The starting design is a 66-residue minibinder that lays two helices against a bacterial orotidine-5'-phosphate decarboxylase, an enzyme of pyrimidine biosynthesis.

Target sequence: MTRRVSFSRQLERAWQASNSTLCIGLDPRVDLLPASFSKSRDQVLGFCQSVVDRTAIYASAFKPNHAFFASQGLENELAELIHHIHEHPSEVPVILDAKRGDIGSTAEHYAIEAFERFGADAVTVNPFLGWDTVEPFLEYQDRGVFVLCRTSNEGSGWLQNQPATNQLYRQIAERVHSLHNPNIGLVVGATKLAELHEIRECAPMTTLLVPGVGAQGARAEDVIATGCNKDGAGVLINVSRGILHHDQSEDYLEGVEERARYYNKQTSIAGSQ

Starting binder: MRLSEEDRDFLEAILRQARKFRRWRRKRDRRRDRSRDDRRRDRRFDRRFERYLRRQLERFLDRVRR

A model of the two together, with the target as the first chain:
């Protein structure tokens, strides 16, 4: 019986193959679909599949956001999209951005949802309800878990920066580091460069998923310079709107590919000779 | 020369990707609604995907030689 390849190895292969730490966010907006796909929810799957086909060689991961599909009644389509990504010859891994967190057997059901129903290679989880609520996801030893650590939104500091002498985000980073599990990573917002630096110090080799590049004014080179590990890698730069939804109306998917290529270059792994 | 389990898995992934690429390309190329511009873009993609596979093979060979 052949074991499934672990998430950390899938990810390592993909960033070596693409020479980049680019994560492409698949967060479709029906109102922003190009005219060639009409602005209808039944076009979302085809659009995302086309994006994957044009961009996979530039990416080390894809990150579909569960809420963007679920709010439109498109959960079956999300599962089909993830299957499509797995069948693509590049074999780029999929991170389901669900930010799940719940207690008791509910957390077990969310792990089943992410890893069995949707077939994701990794999932994002919220640790607020306690570490025991993260553990059901960790039972899938071949899958990845990205624990919310420091988010980019303006209101995040209210809780995440407390207490001042040992901030919650530091405590989360130290906890994840102490597990010594390459499949477990952290989510760190691109606009929080000082905290990103601190988190990397707390967690020297942990994979960091960094949303907010481009759309929130953060620059990929600053995130990489601040957050990369000693090998110059280990920081997944997530770009969604900057690739999927642009203003170019002619040859729309060519524009998507050009933006993916641009961000691939901005997120290149240094030291390749 | 003996390959570690990690090295065998890495090589198998490259070979699997190559087989998938041949199937995927054949399916795409049989579609009748492809324009001249579609075919040109497809050839460009194919060259990029072949380089993508070659890069992985080169990294594999570098690891085995160490």

The binder's first helix runs past the target's Arg13 and along its loop from His88 to Glu91. The second helix covers the target's Ala17 and Ile57 and extends toward its Glu257. All structures and changes in binding described here are computed, and none has been measured. Each step makes replacements in the template, meaning the best design so far, and is compared with it.

The first step puts alanine in place of Arg48, on the second helix, and underperforms in silico. Arginine forms a salt bridge with target Glu257, hydrogen-bonds to Tyr58 and lies against the like-charged Arg261. Alanine only grazes target Ile57, so it is probably too short to make up for what is lost.

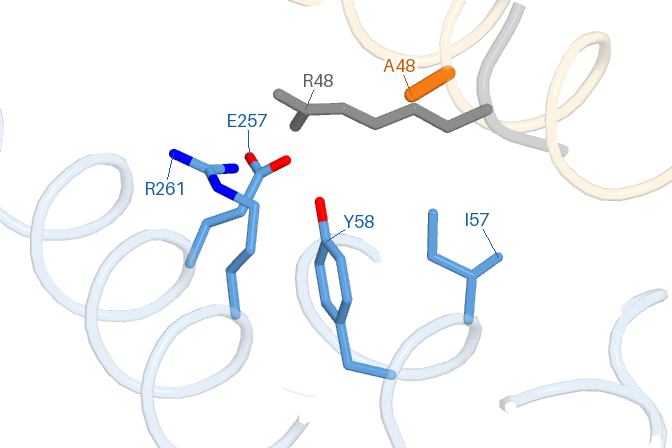
Alanine in place of Arg48 near target Ile57, Tyr58, Glu257 and Arg261, with the old side chain gray, the new one orange and the target's residues blue. Each close-up shows one of several predicted models, with close polar atoms joined by dashes; the description keeps to bonds found in a majority of the models.

Histidine in place of Arg48, together with alanine in place of Arg55, scores level with the template, which is retained. Histidine gives up the salt bridge but rests against target Ile57, while Ala55 loses arginine's hydrogen bond to the backbone of target Ala17. Neither arginine appears indispensable, and the ring's packing may offer some compensation.

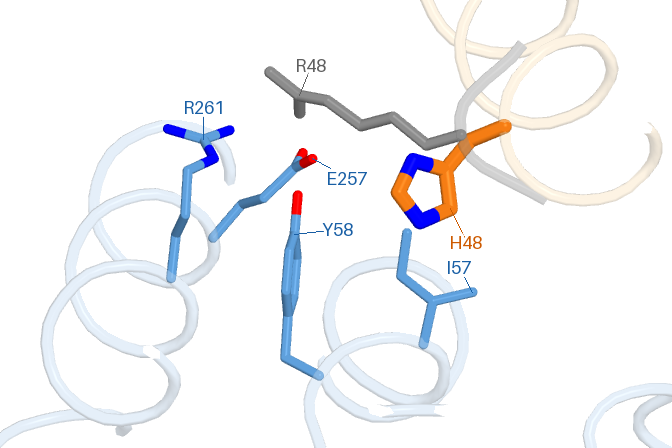
Histidine in place of Arg48, with target Ile57, Tyr58, Glu257 and Arg261.

With leucine in place of Phe21 and phenylalanine in place of Arg48, the design is far inferior by the score. It has no reliable docked position, so there are no new contacts to read. Phe21's ring on target Pro89 and Arg48's polar contacts are removed together, and either loss could be responsible.

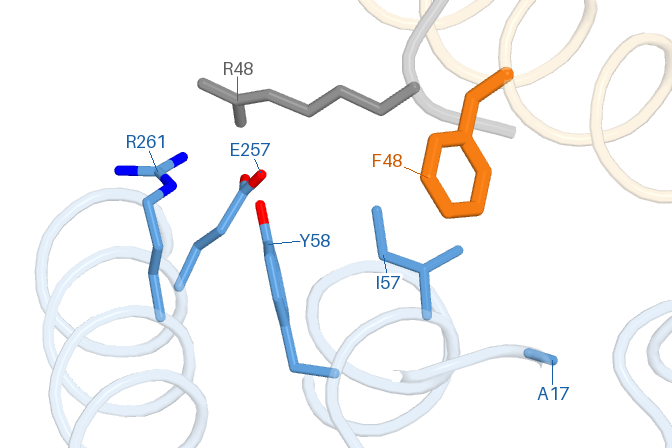
Phenylalanine in place of Arg48, with target Ala17, Ile57, Tyr58, Glu257 and Arg261.

Phenylalanine in place of Gln17, on the first helix, also underperforms badly in silico. Glutamine lies against target Pro89 and Glu91 and hydrogen-bonds to the backbone of Ser90. The variant cannot be placed with confidence, perhaps because a rigid, nonpolar ring fits poorly against the loop's polar edge.

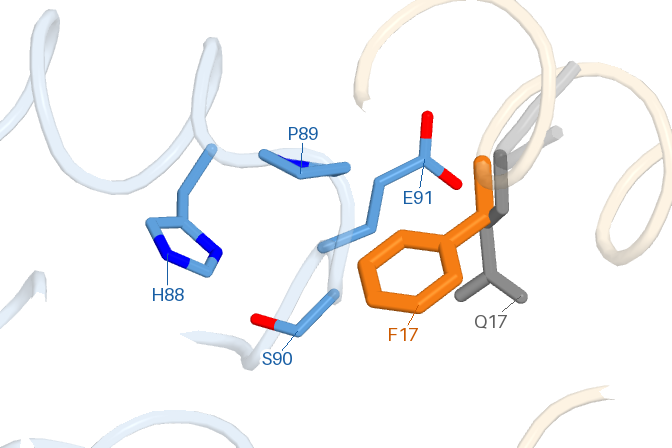
Phenylalanine in place of Gln17, overlaid on the template's pose beside target His88, Pro89, Ser90 and Glu91.

A turn further along, leucine in place of Lys20 is much inferior by the score. Lysine stretches across target Pro89, pairs with Glu91 and hydrogen-bonds to the backbone of His86. Leucine has neither that reach nor a charged tip, which may be why no dependable pose emerges.

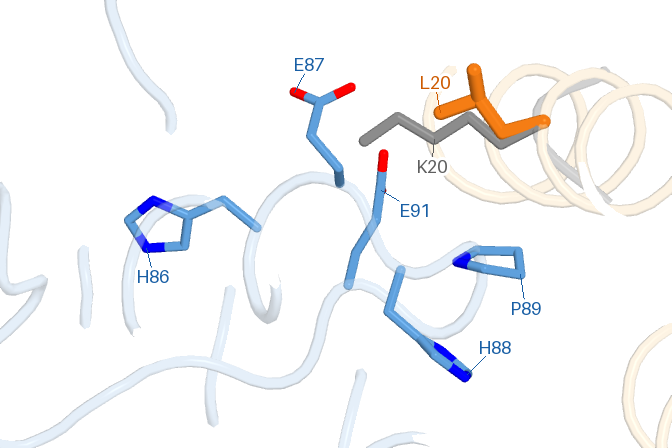
Leucine in place of Lys20, overlaid on the template's pose beside the target stretch from His86 to Glu91.

The next step combines tyrosine in place of Asp9 with glutamate in place of Phe49, and it underperforms heavily in silico. Asp9 only brushes target Arg9 and Arg13, whereas Phe49 is seated on target Ile57, Pro89 and Ser90. A charge on that largely nonpolar patch is a plausible cause, but the pose is uncertain and the replacements cannot be separated.

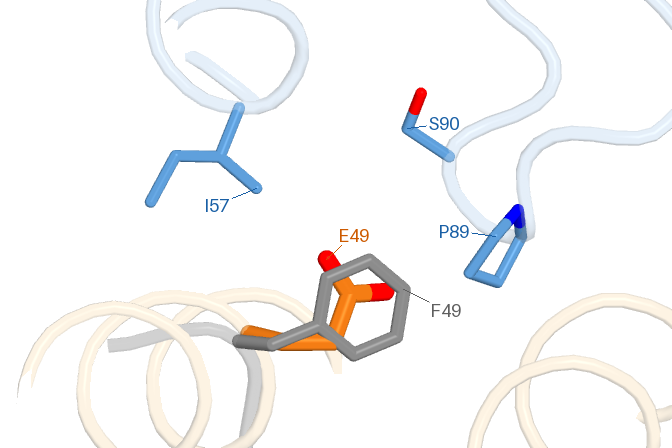
Glutamate in place of Phe49, overlaid on the template's pose beside target Ile57, Pro89 and Ser90.

Isoleucine in place of Gln17 proves far inferior by the score. Like phenylalanine, it cannot hydrogen-bond to target Ser90 through its side chain, and it leaves the docking unresolved. Nonpolar bulk seems ill suited here, whether aromatic or branched.

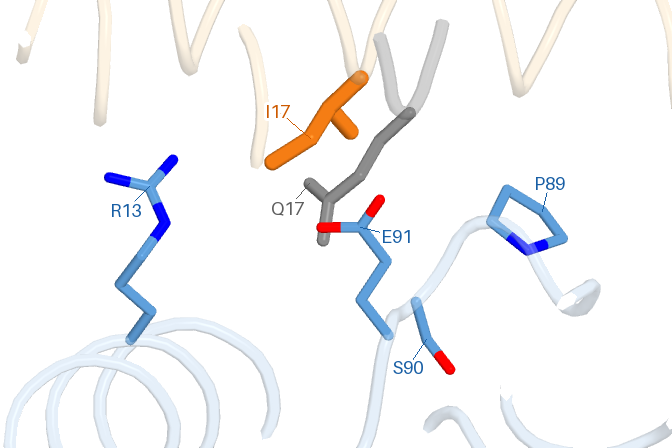
Isoleucine in place of Gln17, with target Arg13, Pro89, Ser90 and Glu91.

Histidine in place of Tyr52, on the second helix, outperforms the template in silico and is carried forward. Tyrosine touches target Ala17, Ser18, Ile57 and Ser90, hydrogen-bonding to the Ser90 backbone, while histidine keeps only the packing on Ala17 and Ile57. Elsewhere, binder Asp9 gains a salt bridge to target Arg13, and binder Gln17 loses its hydrogen bond to Ser90. The contacts do not readily explain the gain, though the smaller ring may let the helices settle more comfortably.

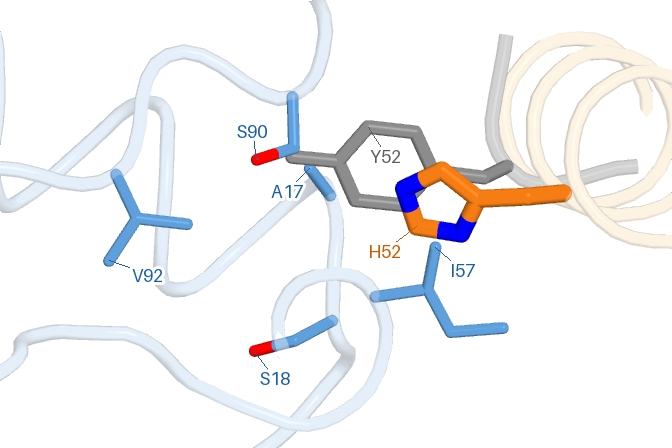
Histidine in place of Tyr52, with target Ala17, Ser18, Ile57, Ser90 and Val92.

Against this new template, asparagine in place of Phe49 underperforms by a wide margin in silico. Where phenylalanine presses on target Ile57, Pro89 and Ser90, asparagine merely skims those residues and His88. A small polar side chain probably leaves this patch poorly covered.

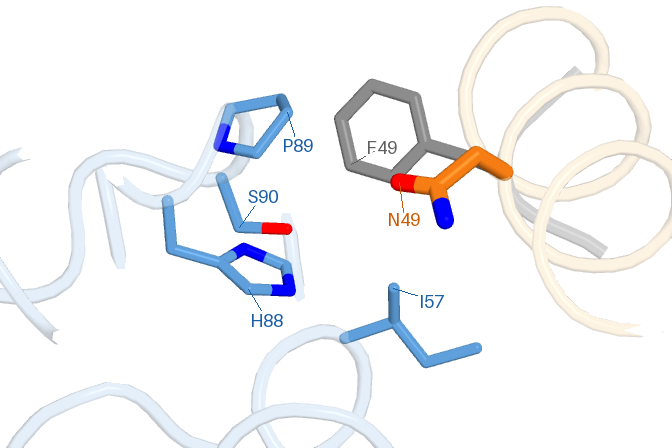
Asparagine in place of Phe49, with target Ile57, His88, Pro89 and Ser90.

Glycine in place of Asp42, paired with tyrosine in place of His52, is inferior by the score. Tyrosine regains its hydrogen bond to target Ser90, but the binder shifts and its Asp9 loses salt bridges to target Arg9 and Arg13. This agrees with the earlier preference for histidine. Position 42 has no lasting contact either way, although glycine could also contribute by loosening the helix.

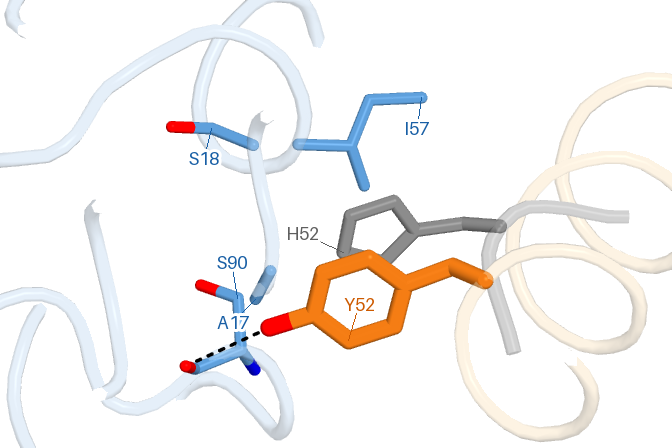
Tyrosine in place of His52, with target Ala17, Ser18, Ile57 and Ser90.

Alanine in place of Gln17 underperforms in silico. In this template glutamine rests on target Ser90, whereas alanine hardly reaches Pro89, and the salt bridge from binder Asp9 to target Arg13 disappears. A small side chain seems less disruptive here than a bulky nonpolar one, but too short to engage the loop.

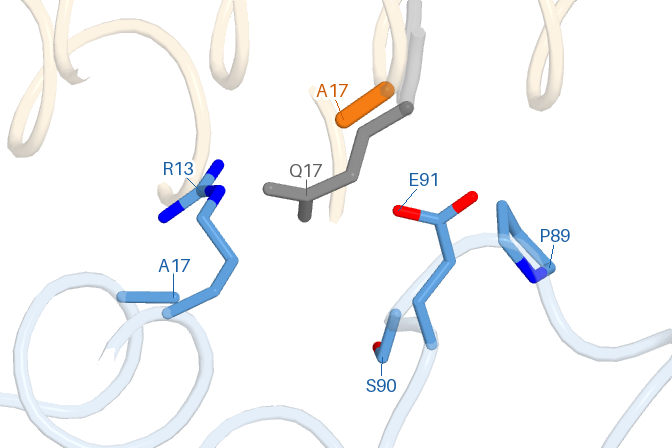
Alanine in place of Gln17, with target Arg13, Ala17, Pro89, Ser90 and Glu91.

Leucine in place of Phe10, early in the first helix, leaves the score essentially unchanged, and the template stands. Both side chains lean on target Gln16, so this contact apparently does not require an aromatic ring.

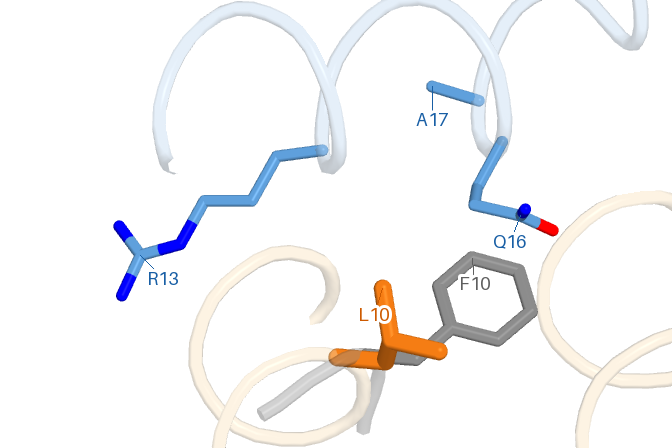
Leucine in place of Phe10, with target Arg13, Gln16 and Ala17.

Phenylalanine in place of Lys20, along with asparagine in place of Arg44, is far inferior by the score and yields no trustworthy pose. The template's lysine pairs with target Glu91 and hydrogen-bonds to the backbones of His86 and His88, while Arg44 sits near the like-charged target Arg54. The leucine result makes the loss of lysine the likelier cause, though Asn44 is not tested alone.

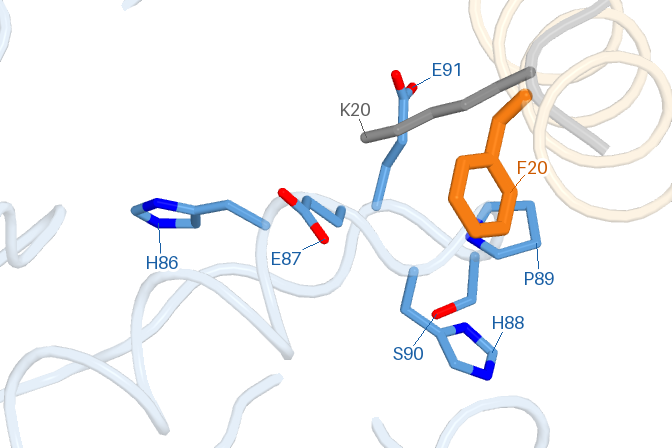
Phenylalanine in place of Lys20, overlaid on the template's pose beside the target stretch from His86 to Glu91.

Asparagine in place of Ala13, with methionine in place of Gln56, is superior by the score and becomes the template. Asparagine keeps alanine's contact with target Arg13 and adds hydrogen bonds to that residue's backbone and to target Gln16. Methionine lies on target Ala17 as glutamine does, offering it a less polar partner. Meanwhile, binder Gln17 recovers its hydrogen bond to Ser90 and binder Lys27 pairs with target Glu87, although the Asp9–Arg13 and Lys20–Glu91 salt bridges between binder and target are lost. The new hydrogen bonds are an appealing explanation, but the credit belongs to the two replacements jointly.

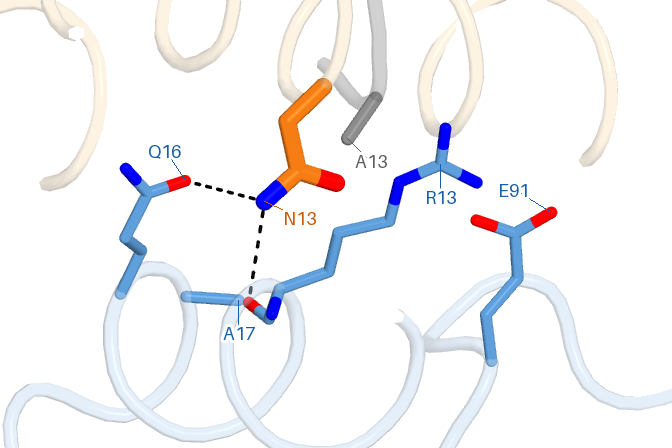
Asparagine in place of Ala13, with target Arg13, Gln16, Ala17 and Glu91.

Arginine in place of Gln17, plus glutamate in place of Asp38, performs on a par with the template in silico and is not adopted. Arginine preserves the hydrogen bond to the backbone of target Ser90, adds one to the backbone of Arg13, and touches target Ala17 and Glu91. Position 38 stays out of steady contact. A long, flexible hydrogen-bond donor thus seems acceptable at position 17, even if the extra contacts bring no clear gain.

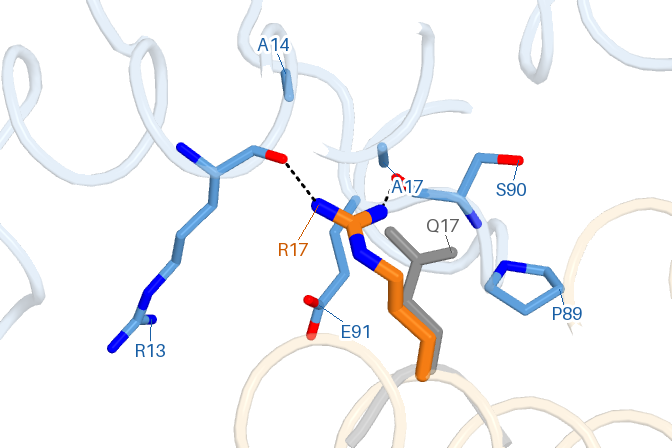
Arginine in place of Gln17, with target Arg13, Ala14, Ala17, Pro89, Ser90 and Glu91.

Tryptophan in place of Phe49 underperforms in silico. It covers target Ile57, Pro89 and Ser90 as phenylalanine does and also reaches His88, but binder Lys20 loses its contact with target Glu87. The larger ring may crowd the loop, suggesting that size matters here as well as nonpolar character.

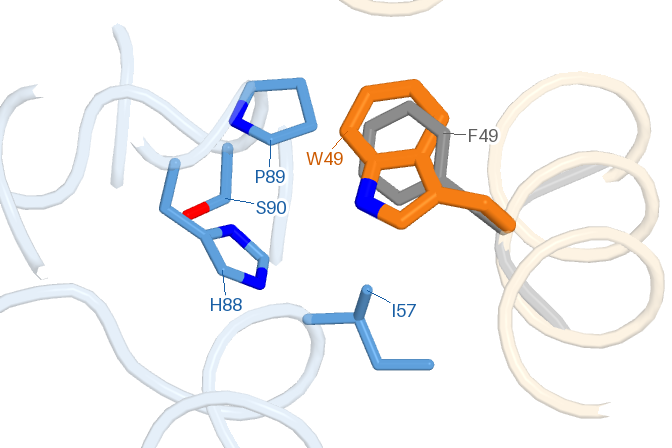
Tryptophan in place of Phe49, with target Ile57, His88, Pro89 and Ser90.

The best design overall therefore carries histidine in place of Tyr52, asparagine in place of Ala13 and methionine in place of Gln56. It is far superior to the start by the score, and its interface is predicted with confidence.

Final binder: MRLSEEDRDFLENILRQARKFRRWRRKRDRRRDRSRDDRRRDRRFDRRFERHLRRMLERFLDRVRR

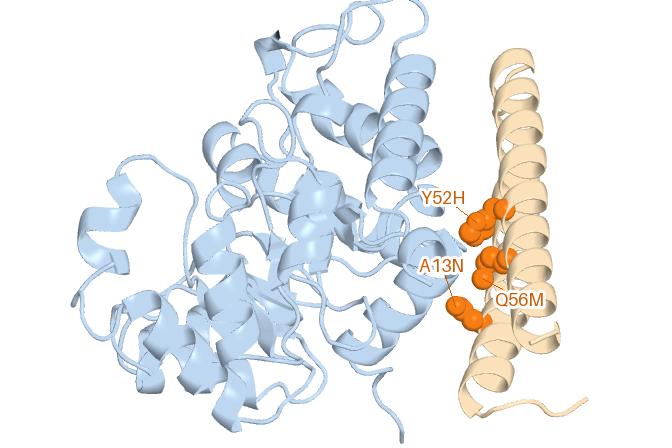
The final complex, with the target pale blue, the binder pale orange and the side chains that differ from the start shown as orange spheres.

For this target, the predictions favor a binder that holds the loop around Pro89 with both nonpolar and polar side chains. Phenylalanine at binder position 49 covers target Ile57, Pro89 and Ser90, and Phe21 and Trp24 also rest on Pro89, though neither is tested alone. Along the loop's polar edge, the preference is for lysine at binder position 20 and glutamine, or possibly arginine, at 17. On the neighboring target helices, the predictions favor histidine over tyrosine at binder position 52, and Asn13 together with Met56. Binder position 48 suits arginine and perhaps histidine, while position 10 accepts phenylalanine or leucine. They argue against nonpolar replacements at 17 and 20, alanine at 48, and a side chain at 49 that is either small and polar or as large as tryptophan.